User: The target is large ribosomal subunit protein bL21 from Katanobacteria.

Target sequence: MEYAVLQINEKQYIVEKDKEYKVDKLHSMEGEILTFDSVLLYVNGETVEIGKPFANLSINATVVKHARSPKVVGMVYKAKGHRRSYGHRQDYTVLKVTDFTHTT

Starting nanobody, numbered sequentially like the target: QVQLVESGGGLVQAGGSLRLSCAASGRTSDIKLVGWFRQAPGKERESVAAINWVTGRTHYADSVKGRFTISRDNSKNTVYLQMNSLKPEDTAVYYCAARTEYGVYSLHEFDYWGQGTQVTVSS

Folding the sequences together gives this model.
């Protein structure tokens, strides 16, 4: 089992090769290959590399799409007063993790 | 806030060398990643090199690998780009940029930009 803990901005994500993940919105273009070098932990079977502060690993991922989570409406538009529907949606980016590459 | 000032650009013949500098000021303790980017006339801005401010790890565009070297001097809050074996296709305005969050190397994710320095490589 091969996985890593990747820090993107203020959040950490547990990621595996060839899988997709929703992350907080990035501004990178769809189809762009991103390189991440903020890997806090790497695990491959019995091998564990703890970052000091970061492991010697880069992670490549492709931007699959930008999207917004389904809306959960906390307020509704009333017939009188015409208040707009309020909901908190989170913009997110879907990344497909493609490669773990050890660096020297 | 972070301010970046590039210097070291100029005119050079093909095969020559230049060293660009990027001096950072302001809240420099917030910097996590510094990159060099370039934009040739009529083309989109593209990545050249980057350095992780915490680890010193470097990244290079394939077109400049083996010719360019990014480095830093932590005591001076300065990042350098040593450009060797310059080619006419390296002609561009070179920009320094900084990111104050961890993680991603992409020109679209950089928050602070310098004004640029012109590099012209004559044949």
């Amino acid at each position: 089992m091969e996985y890593a803990v990747l820090q993107i901005n203020e959040k950490q994500y547990i990621v595996e090769k060839d899988k997709e993940y929703k992350v907080d919105k990035l501004h990178s273009m769809e189809g762009e290959i991103l390189t991440f070098d903020s890997v806090l932990l790497y695990v491959n079977g019995e091998t564990v590399e703890i970052g000091k502060p970061f492991a010697n690993l880069s992670i490549n991922a492709t931007v699959v799409k930008h999207a917004r989570s389904p809306k959960v409406v906390g307020m509704v538009y009333k017939a009188k007063g015409h208040r707009r529907s309020y909901g908190h949606r989170q913009d997110y980016t879907v990344l497909k993790v493609t490669d773990f590459t050890h660096t020297t | 806030q972070v301010q970046l000032v590039e210097s070291g650009g100029g005119l050079v013949q093909a095969g020559g060398s230049l060293r660009l500098s990027c001096a950072a000021s302001g809240r420099t303790s917030d910097i996590k990643l510094v990159g060099w980017f370039r934009q040739a006339p009529g083309k989109e801005r593209e990545s050249v090199a980057a350095i992780n401010w915490v680890t010193g790890r470097t990244h290079y565009a394939d077109s400049v690998k083996g010719r360019f070297t990014i480095s830093r001097d932590n005591s001076k809050n300065t990042v350098y780009l040593q450009m060797n074996s310059l080619k006419p296709e390296d002609t561009a305005v070179y920009y320094c940029a900084a990111r104050t969050e961890y993680g991603v190397y992409s020109l679209h994710e950089f928050d602070y930009w310098g004004q640029g320095t012109q590099v012209t490589v004559s044949s």

Model: All structures and mutation effects here are inferred from computer predictions rather than measured.

User: Does Arg57Ser with Tyr102Phe bring about stronger predicted binding than the starting nanobody, our reference?

Model: No, predicted binding weakens sharply. In the reference, CDR2's Arg57 hydrogen-bonds to target Asn56 and the backbone of Asp37 and Ala55, while CDR3's Tyr102 rests against target Gln7, Ser38 and Phe54. The mutant has no reliable pose, and either mutation could be responsible.

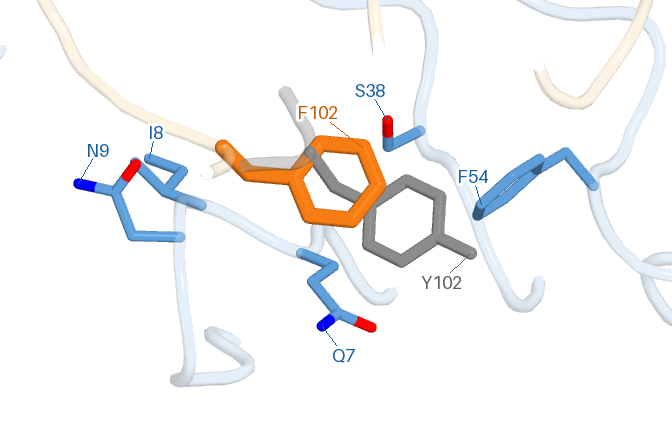
Tyr102Phe overlaid on the reference pose near target Gln7, Ser38 and Phe54, with the old side chain gray, the new one orange and the target blue. Dashes in these pictures mark polar contacts in a single prediction; the text goes by what most predictions agree on, which may be fewer bonds.

User: How does Tyr105Arg compare with the reference in predicted affinity?

Model: It falls far short. Tyr105, in CDR3, forms a backbone hydrogen bond with Thr35 in a target strand. Arginine could make that bond too, yet the mutant cannot be placed confidently, so the ring may help shape the loop.

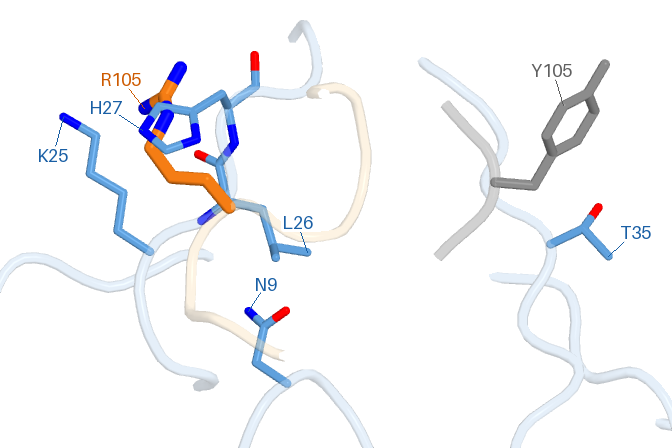
Tyr105Arg overlaid on the reference pose near target Leu26, His27 and Thr35.

User: Classify Glu101Thr as affinity-enhancing, affinity-reducing or neutral.

Model: Neutral, as predicted. Glu101, in CDR3, touches target Asn9 but sits near the like-charged Glu10. Threonine removes that charge and hydrogen-bonds to Asn9, though the loss of binder Tyr105's backbone bond may offset this.

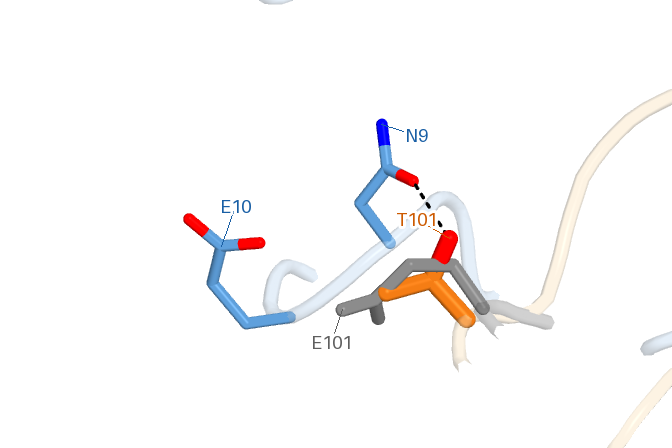
Glu101Thr beside target Asn9 and Glu10.

User: Should I prioritize Val54Phe with Arg57Ser?

Model: No, predicted binding falls. The binder's Val54, in CDR2, lies against the target's Phe54, and a ring there could either stack or crowd. Serine is too short to copy Arg57's reach. With no dependable pose, their effects cannot be separated.

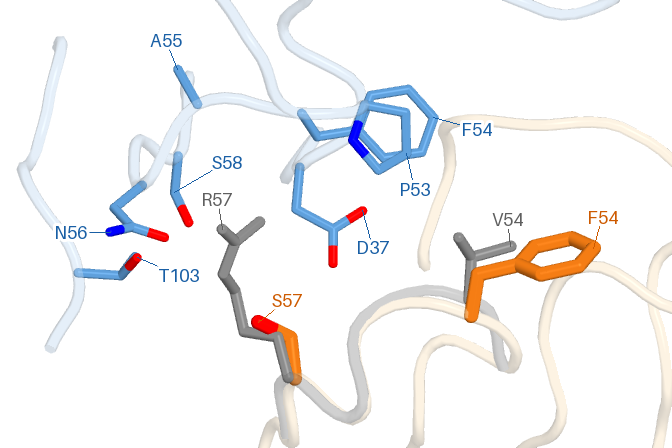
Val54Phe and Arg57Ser near target Asp37, Phe54 and Asn56.

User: Is Arg57Gln an upgrade?

Model: No, it's a predicted downgrade, with an uncertain pose. This mutation isolates position 57. Glutamine can hydrogen-bond, but arginine's length and positive charge probably suit the area around target Asp37 better.

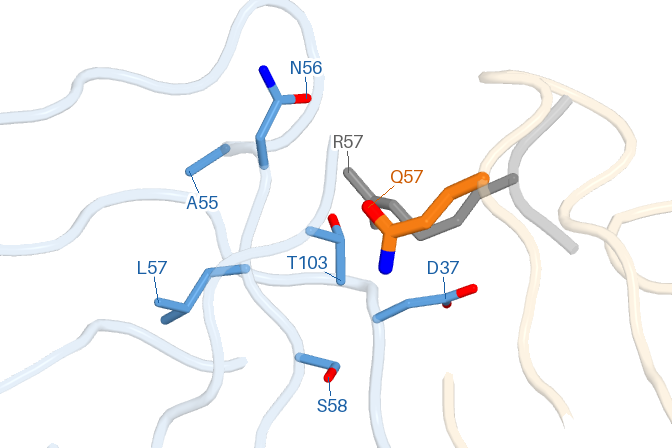
Arg57Gln near target Asp37, Ala55 and Asn56.

User: Does Thr55Ser tend to improve or spoil binding?

Model: It seems to do neither in the predictions. Thr55, in CDR2, leans on target Phe54, whereas serine, a methyl group smaller, only grazes it. Binder Tyr105's backbone bond also goes, apparently at little cost.

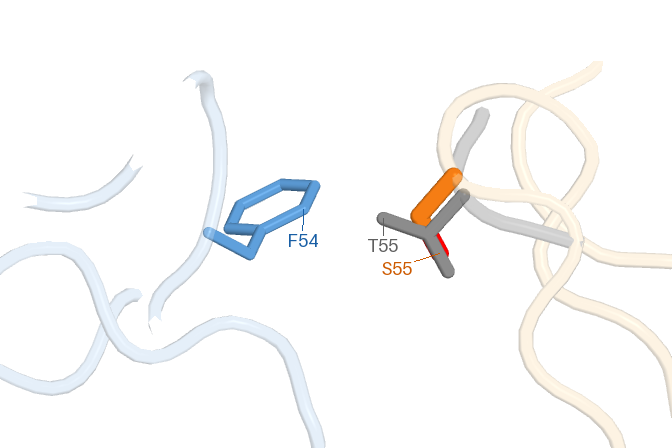
Thr55Ser beside target Phe54.

User: Does Ser106Ala bring about stronger binding?

Model: No, predicted binding matches the reference. Ser106, in CDR3, hydrogen-bonds to target Ser28 and Glu32, which alanine merely brushes. Binder His108 also leaves target Met29, but a new salt bridge between binder Arg57 and target Asp37 may compensate.

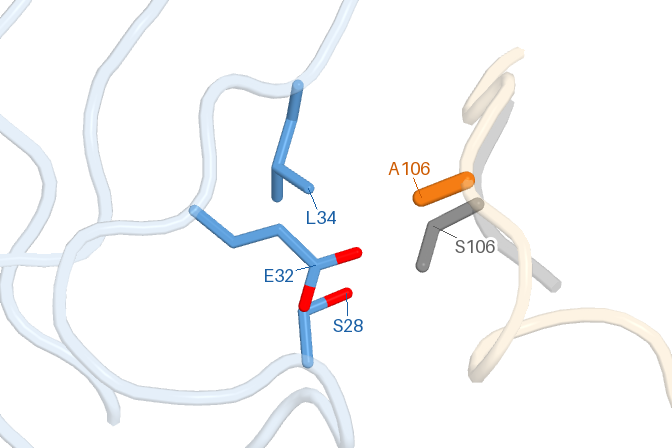
Ser106Ala near target Ser28, Glu32 and Leu34.

User: How does Thr55Val with Tyr102Phe compare with the reference?

Model: It outperforms it in the predictions and becomes the new reference. Val55 keeps the contact with target Phe54 and adds Pro53. Phe102 leaves target Gln7, stays against Ser38 and Phe54, and forms a backbone hydrogen bond with Asn9. Binder Val104 and Glu109 also gain contacts, while Tyr105 loses its backbone bond. Both mutations shed a hydroxyl, plausibly suiting the nonpolar patch around target Phe54, but neither can be credited alone.

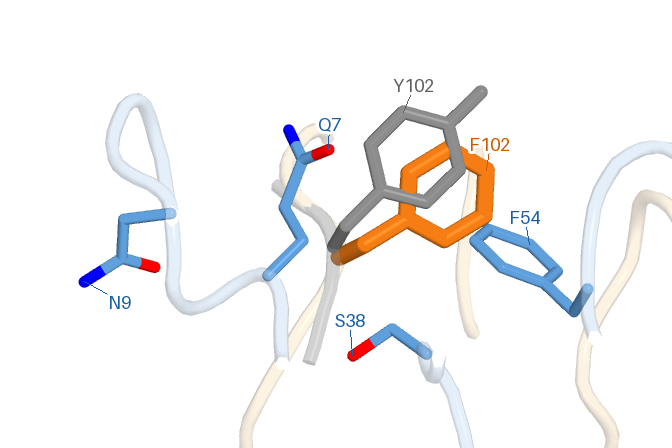
Tyr102Phe near target Asn9, Ser38 and Phe54.

User: How would you classify Arg57Gly with Glu101Gln?

Model: Strongly affinity-reducing, by prediction, with no trustworthy pose. Glycine removes the side chain now resting on target Asp37, while glutamine neutralizes the charge near target Glu10. The earlier Arg57Gln result makes glycine the likelier cause, though it isn't isolated.

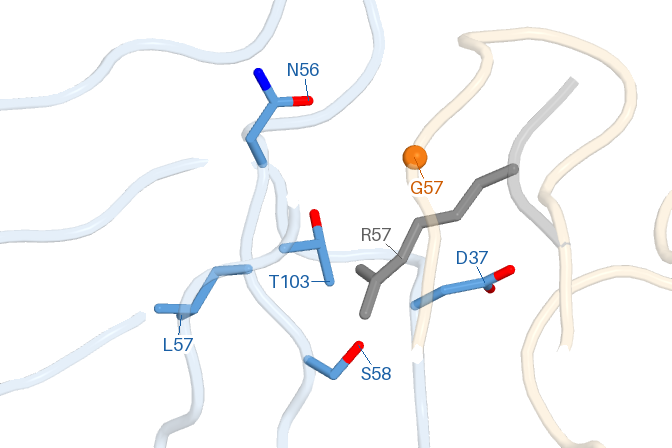
Arg57Gly near target Asp37, Asn56 and Thr103.

User: Should I prioritize His59Pro with Tyr105Trp?

Model: No, predicted binding falls steeply, and no convincing complex emerges. In this reference, CDR2's His59 and CDR3's Tyr105 both touch and hydrogen-bond to target Asp37. Proline cannot donate a hydrogen bond and tryptophan is bulkier than tyrosine, so either could disrupt that cluster.

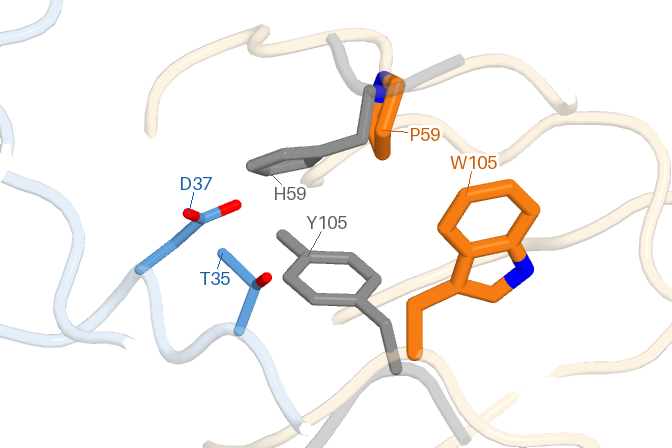
His59Pro and Tyr105Trp near target Thr35 and Asp37.

User: Is His59Asp with Glu101Asp an upgrade?

Model: No, it's a large predicted downgrade, without a reliable pose. Asp59 replaces a hydrogen-bond partner of target Asp37 with a like charge, and Asp101 keeps an acid where Glu101 neighbors target Glu10. Repulsion is plausible at either site.

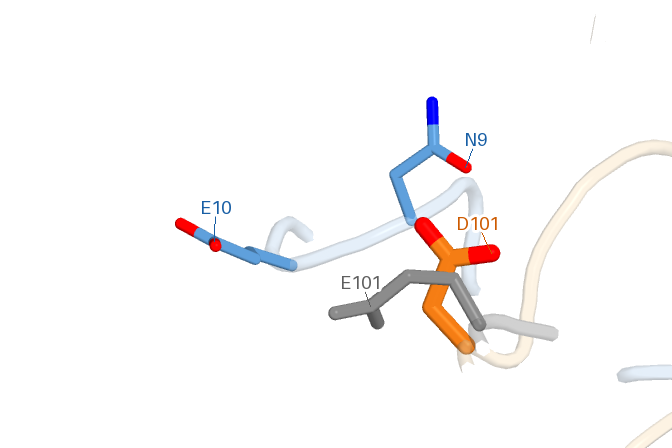
Glu101Asp overlaid on the reference pose near target Asn9 and Glu10.

User: Does Phe110Tyr tend to improve or spoil binding?

Model: It tends to spoil predicted binding. Neither residue at this CDR3 position touches the target consistently, so contacts don't explain the result.

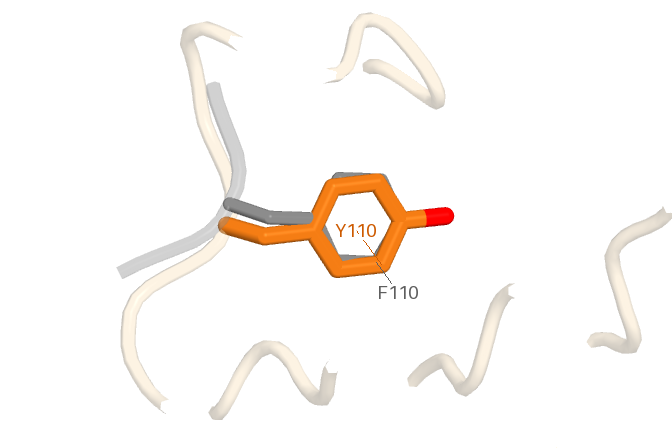
Phe110Tyr, with no target residue close enough to draw.

User: Does Glu101Thr bring about stronger binding in the current reference?

Model: No, predicted binding weakens here, although the mutation was neutral before. Threonine again hydrogen-bonds to target Asn9, but binder Asn52 loses its snug fit against target Asp37, Val104 leaves target Leu26, and Glu109 loses a bond to target His27. Removing the charge is apparently not enough.

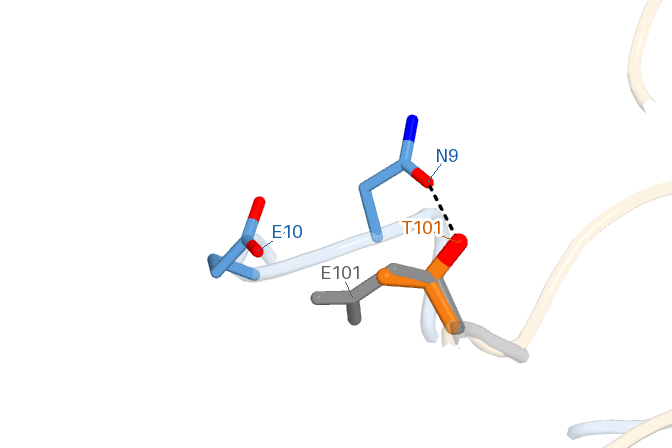
Glu101Thr beside target Asn9 and Glu10.

User: How does Glu101Leu with Glu109Asp compare with the reference?

Model: It is predicted to outperform it, so both mutations carry forward. Leu101 lies against target Asn9 and Glu10, plausibly relieving repulsion while covering more surface than threonine. In CDR3, the shorter Asp109 keeps hydrogen bonds to target Ser28 and the His27 and Ser28 backbone, but loses Leu26 and the His27 side-chain bond. Binder Val104 also leaves target Phe36. The contacts point toward leucine as the benefit, without isolating it.

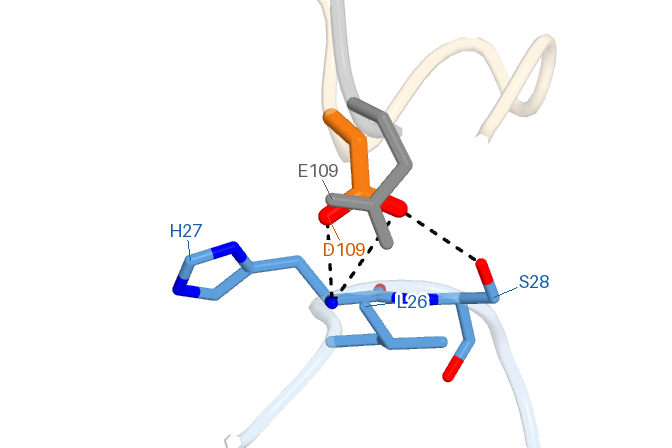
Glu109Asp near target Leu26, His27 and Ser28.

User: How would you classify Val104Gly?

Model: Affinity-enhancing in the predictions, making it the new reference. Val104, in CDR3, sits against target Leu26 and Leu34, whereas glycine only skims Thr35 and Phe36. Binder Tyr105 regains its backbone bond with target Thr35, though binder Arg57 and Asp109 lose bonds to the target backbone. Dropping the side chain may let the loop settle against the target strand.

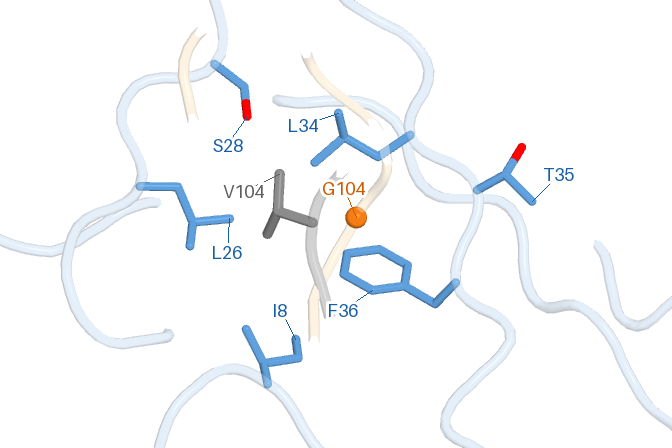
Val104Gly near target Leu26, Leu34, Thr35 and Phe36.

User: Should I prioritize Gly104Ile?

Model: No, predicted binding falls sharply. Isoleucine reaches target Ile8, Leu26 and Phe36, and binder Arg57 and Asp109 recover bonds to the target backbone. However, binder Tyr105 loses its bond to target Thr35, and Asn52 fits less closely against target Asp37. Glycine beats valine and isoleucine alike, suggesting that branched bulk hinders the loop despite its hydrophobic contacts.

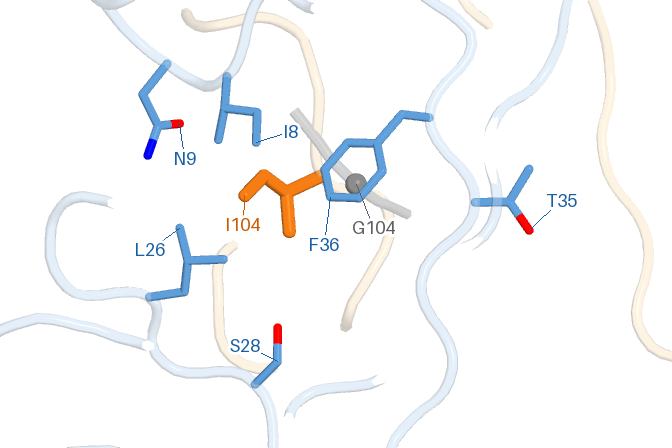
Gly104Ile near target Ile8, Leu26 and Phe36.

User: Is Ser106Asp an upgrade?

Model: No, it's a large predicted downgrade. Serine hydrogen-bonds to target Glu32, while aspartate touches target Ser28 and Leu34 and brings a like charge close to Glu32. Binder Tyr105's backbone bond goes too, although Arg57 regains one. Since alanine was tolerated, the new charge probably matters more than the lost hydroxyl.

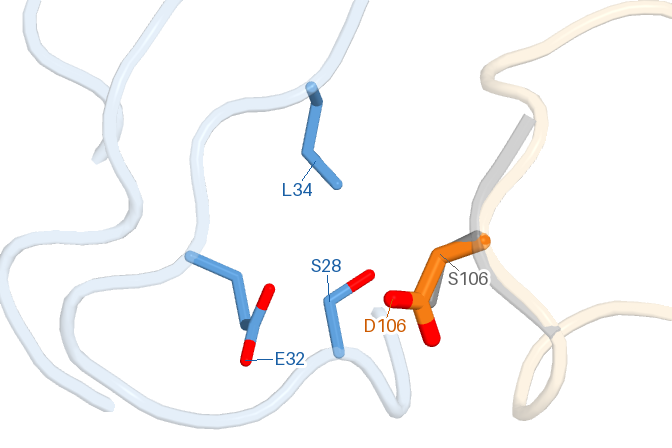
Ser106Asp near target Ser28, Glu32 and Leu34.

User: Does Phe102Leu with Asp109Leu tend to improve or spoil binding?

Model: It spoils predicted binding badly and leaves the pose uncertain. One leucine removes the ring against target Ser38 and Phe54. The other cannot make Asp109's hydrogen bonds to target Ser28 and the His27 backbone. Either loss could be responsible.

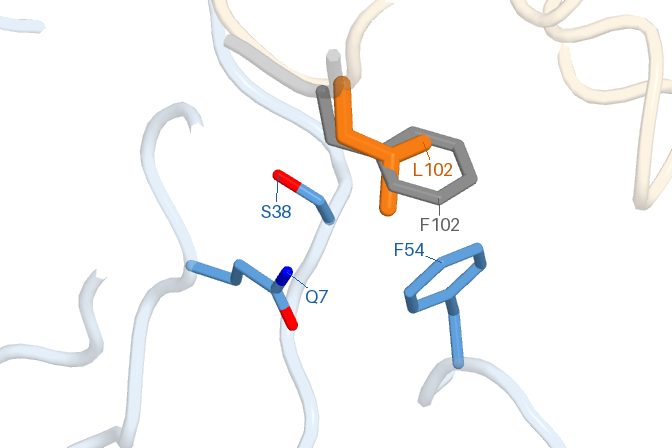
Phe102Leu near target Gln7, Ser38 and Phe54.

User: Does Asp109Glu bring about stronger binding?

Model: Yes, stronger binding is predicted, and this mutant becomes the reference. The restored glutamate keeps aspartate's bonds, and its extra length recovers contact with target Leu26 and a hydrogen bond to the Ser28 backbone. That suggests Leu101 drove the earlier paired gain, although position 104 has changed since.

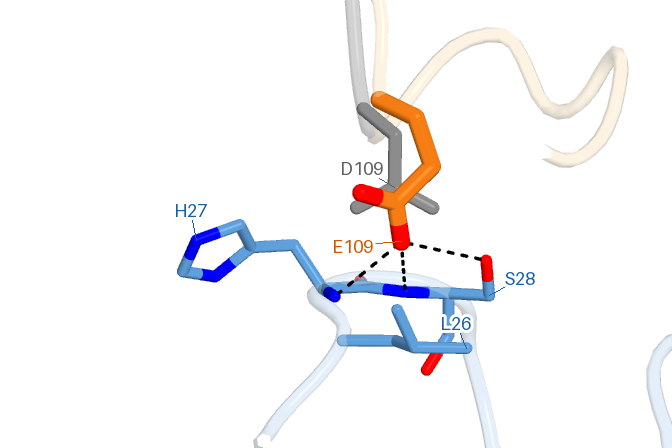
Asp109Glu near target Leu26, His27 and Ser28.

User: Which design is best overall, and what does this target want?

Model: The best is this latest reference, carrying Thr55Val, Glu101Leu, Tyr102Phe and Val104Gly. It is predicted to bind far better than the start, with a confidently modelled interface.

Final sequence: QVQLVESGGGLVQAGGSLRLSCAASGRTSDIKLVGWFRQAPGKERESVAAINWVVGRTHYADSVKGRFTISRDNSKNTVYLQMNSLKPEDTAVYYCAARTLFGGYSLHEFDYWGQGTQVTVSS

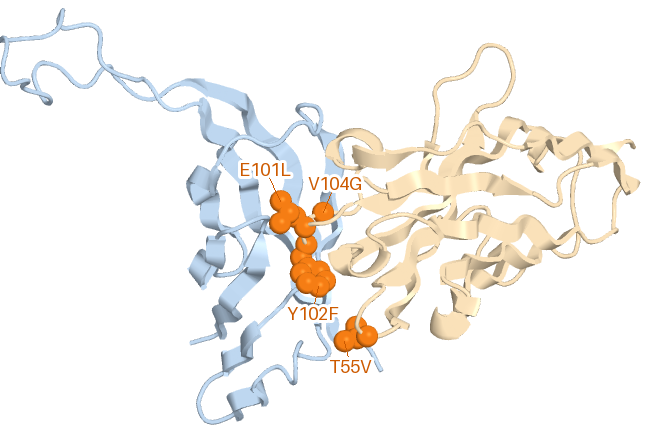
The final complex, with the target pale blue, the binder pale orange and side chains that differ from the start as orange spheres.

The predictions favor hydrogen-bond donors around target Asp37, supplied by binder Asn52, His59 and Tyr105, along with the long, positive Arg57, which ends up bonding to target Asn56 and Thr103. They favor nonpolar Val55 and aromatic Phe102, tested as a pair, against target Phe54. Near target Asn9 and Glu10, leucine appears to suit binder position 101, with Arg99 bonding to Asn9.

Along the target strand at Thr35, they favor glycine at binder position 104, followed by Tyr105 and a small, uncharged residue at 106. The target loop from Leu26 to Met29 is covered by binder His108 and Glu109, where glutamate does better than aspartate.

The predictions argue against replacing binder Arg57 or Tyr105, branched bulk at 104 and tyrosine at 110. They also disfavor an acid facing target Glu32 and, less certainly, acids facing Asp37 or Glu10.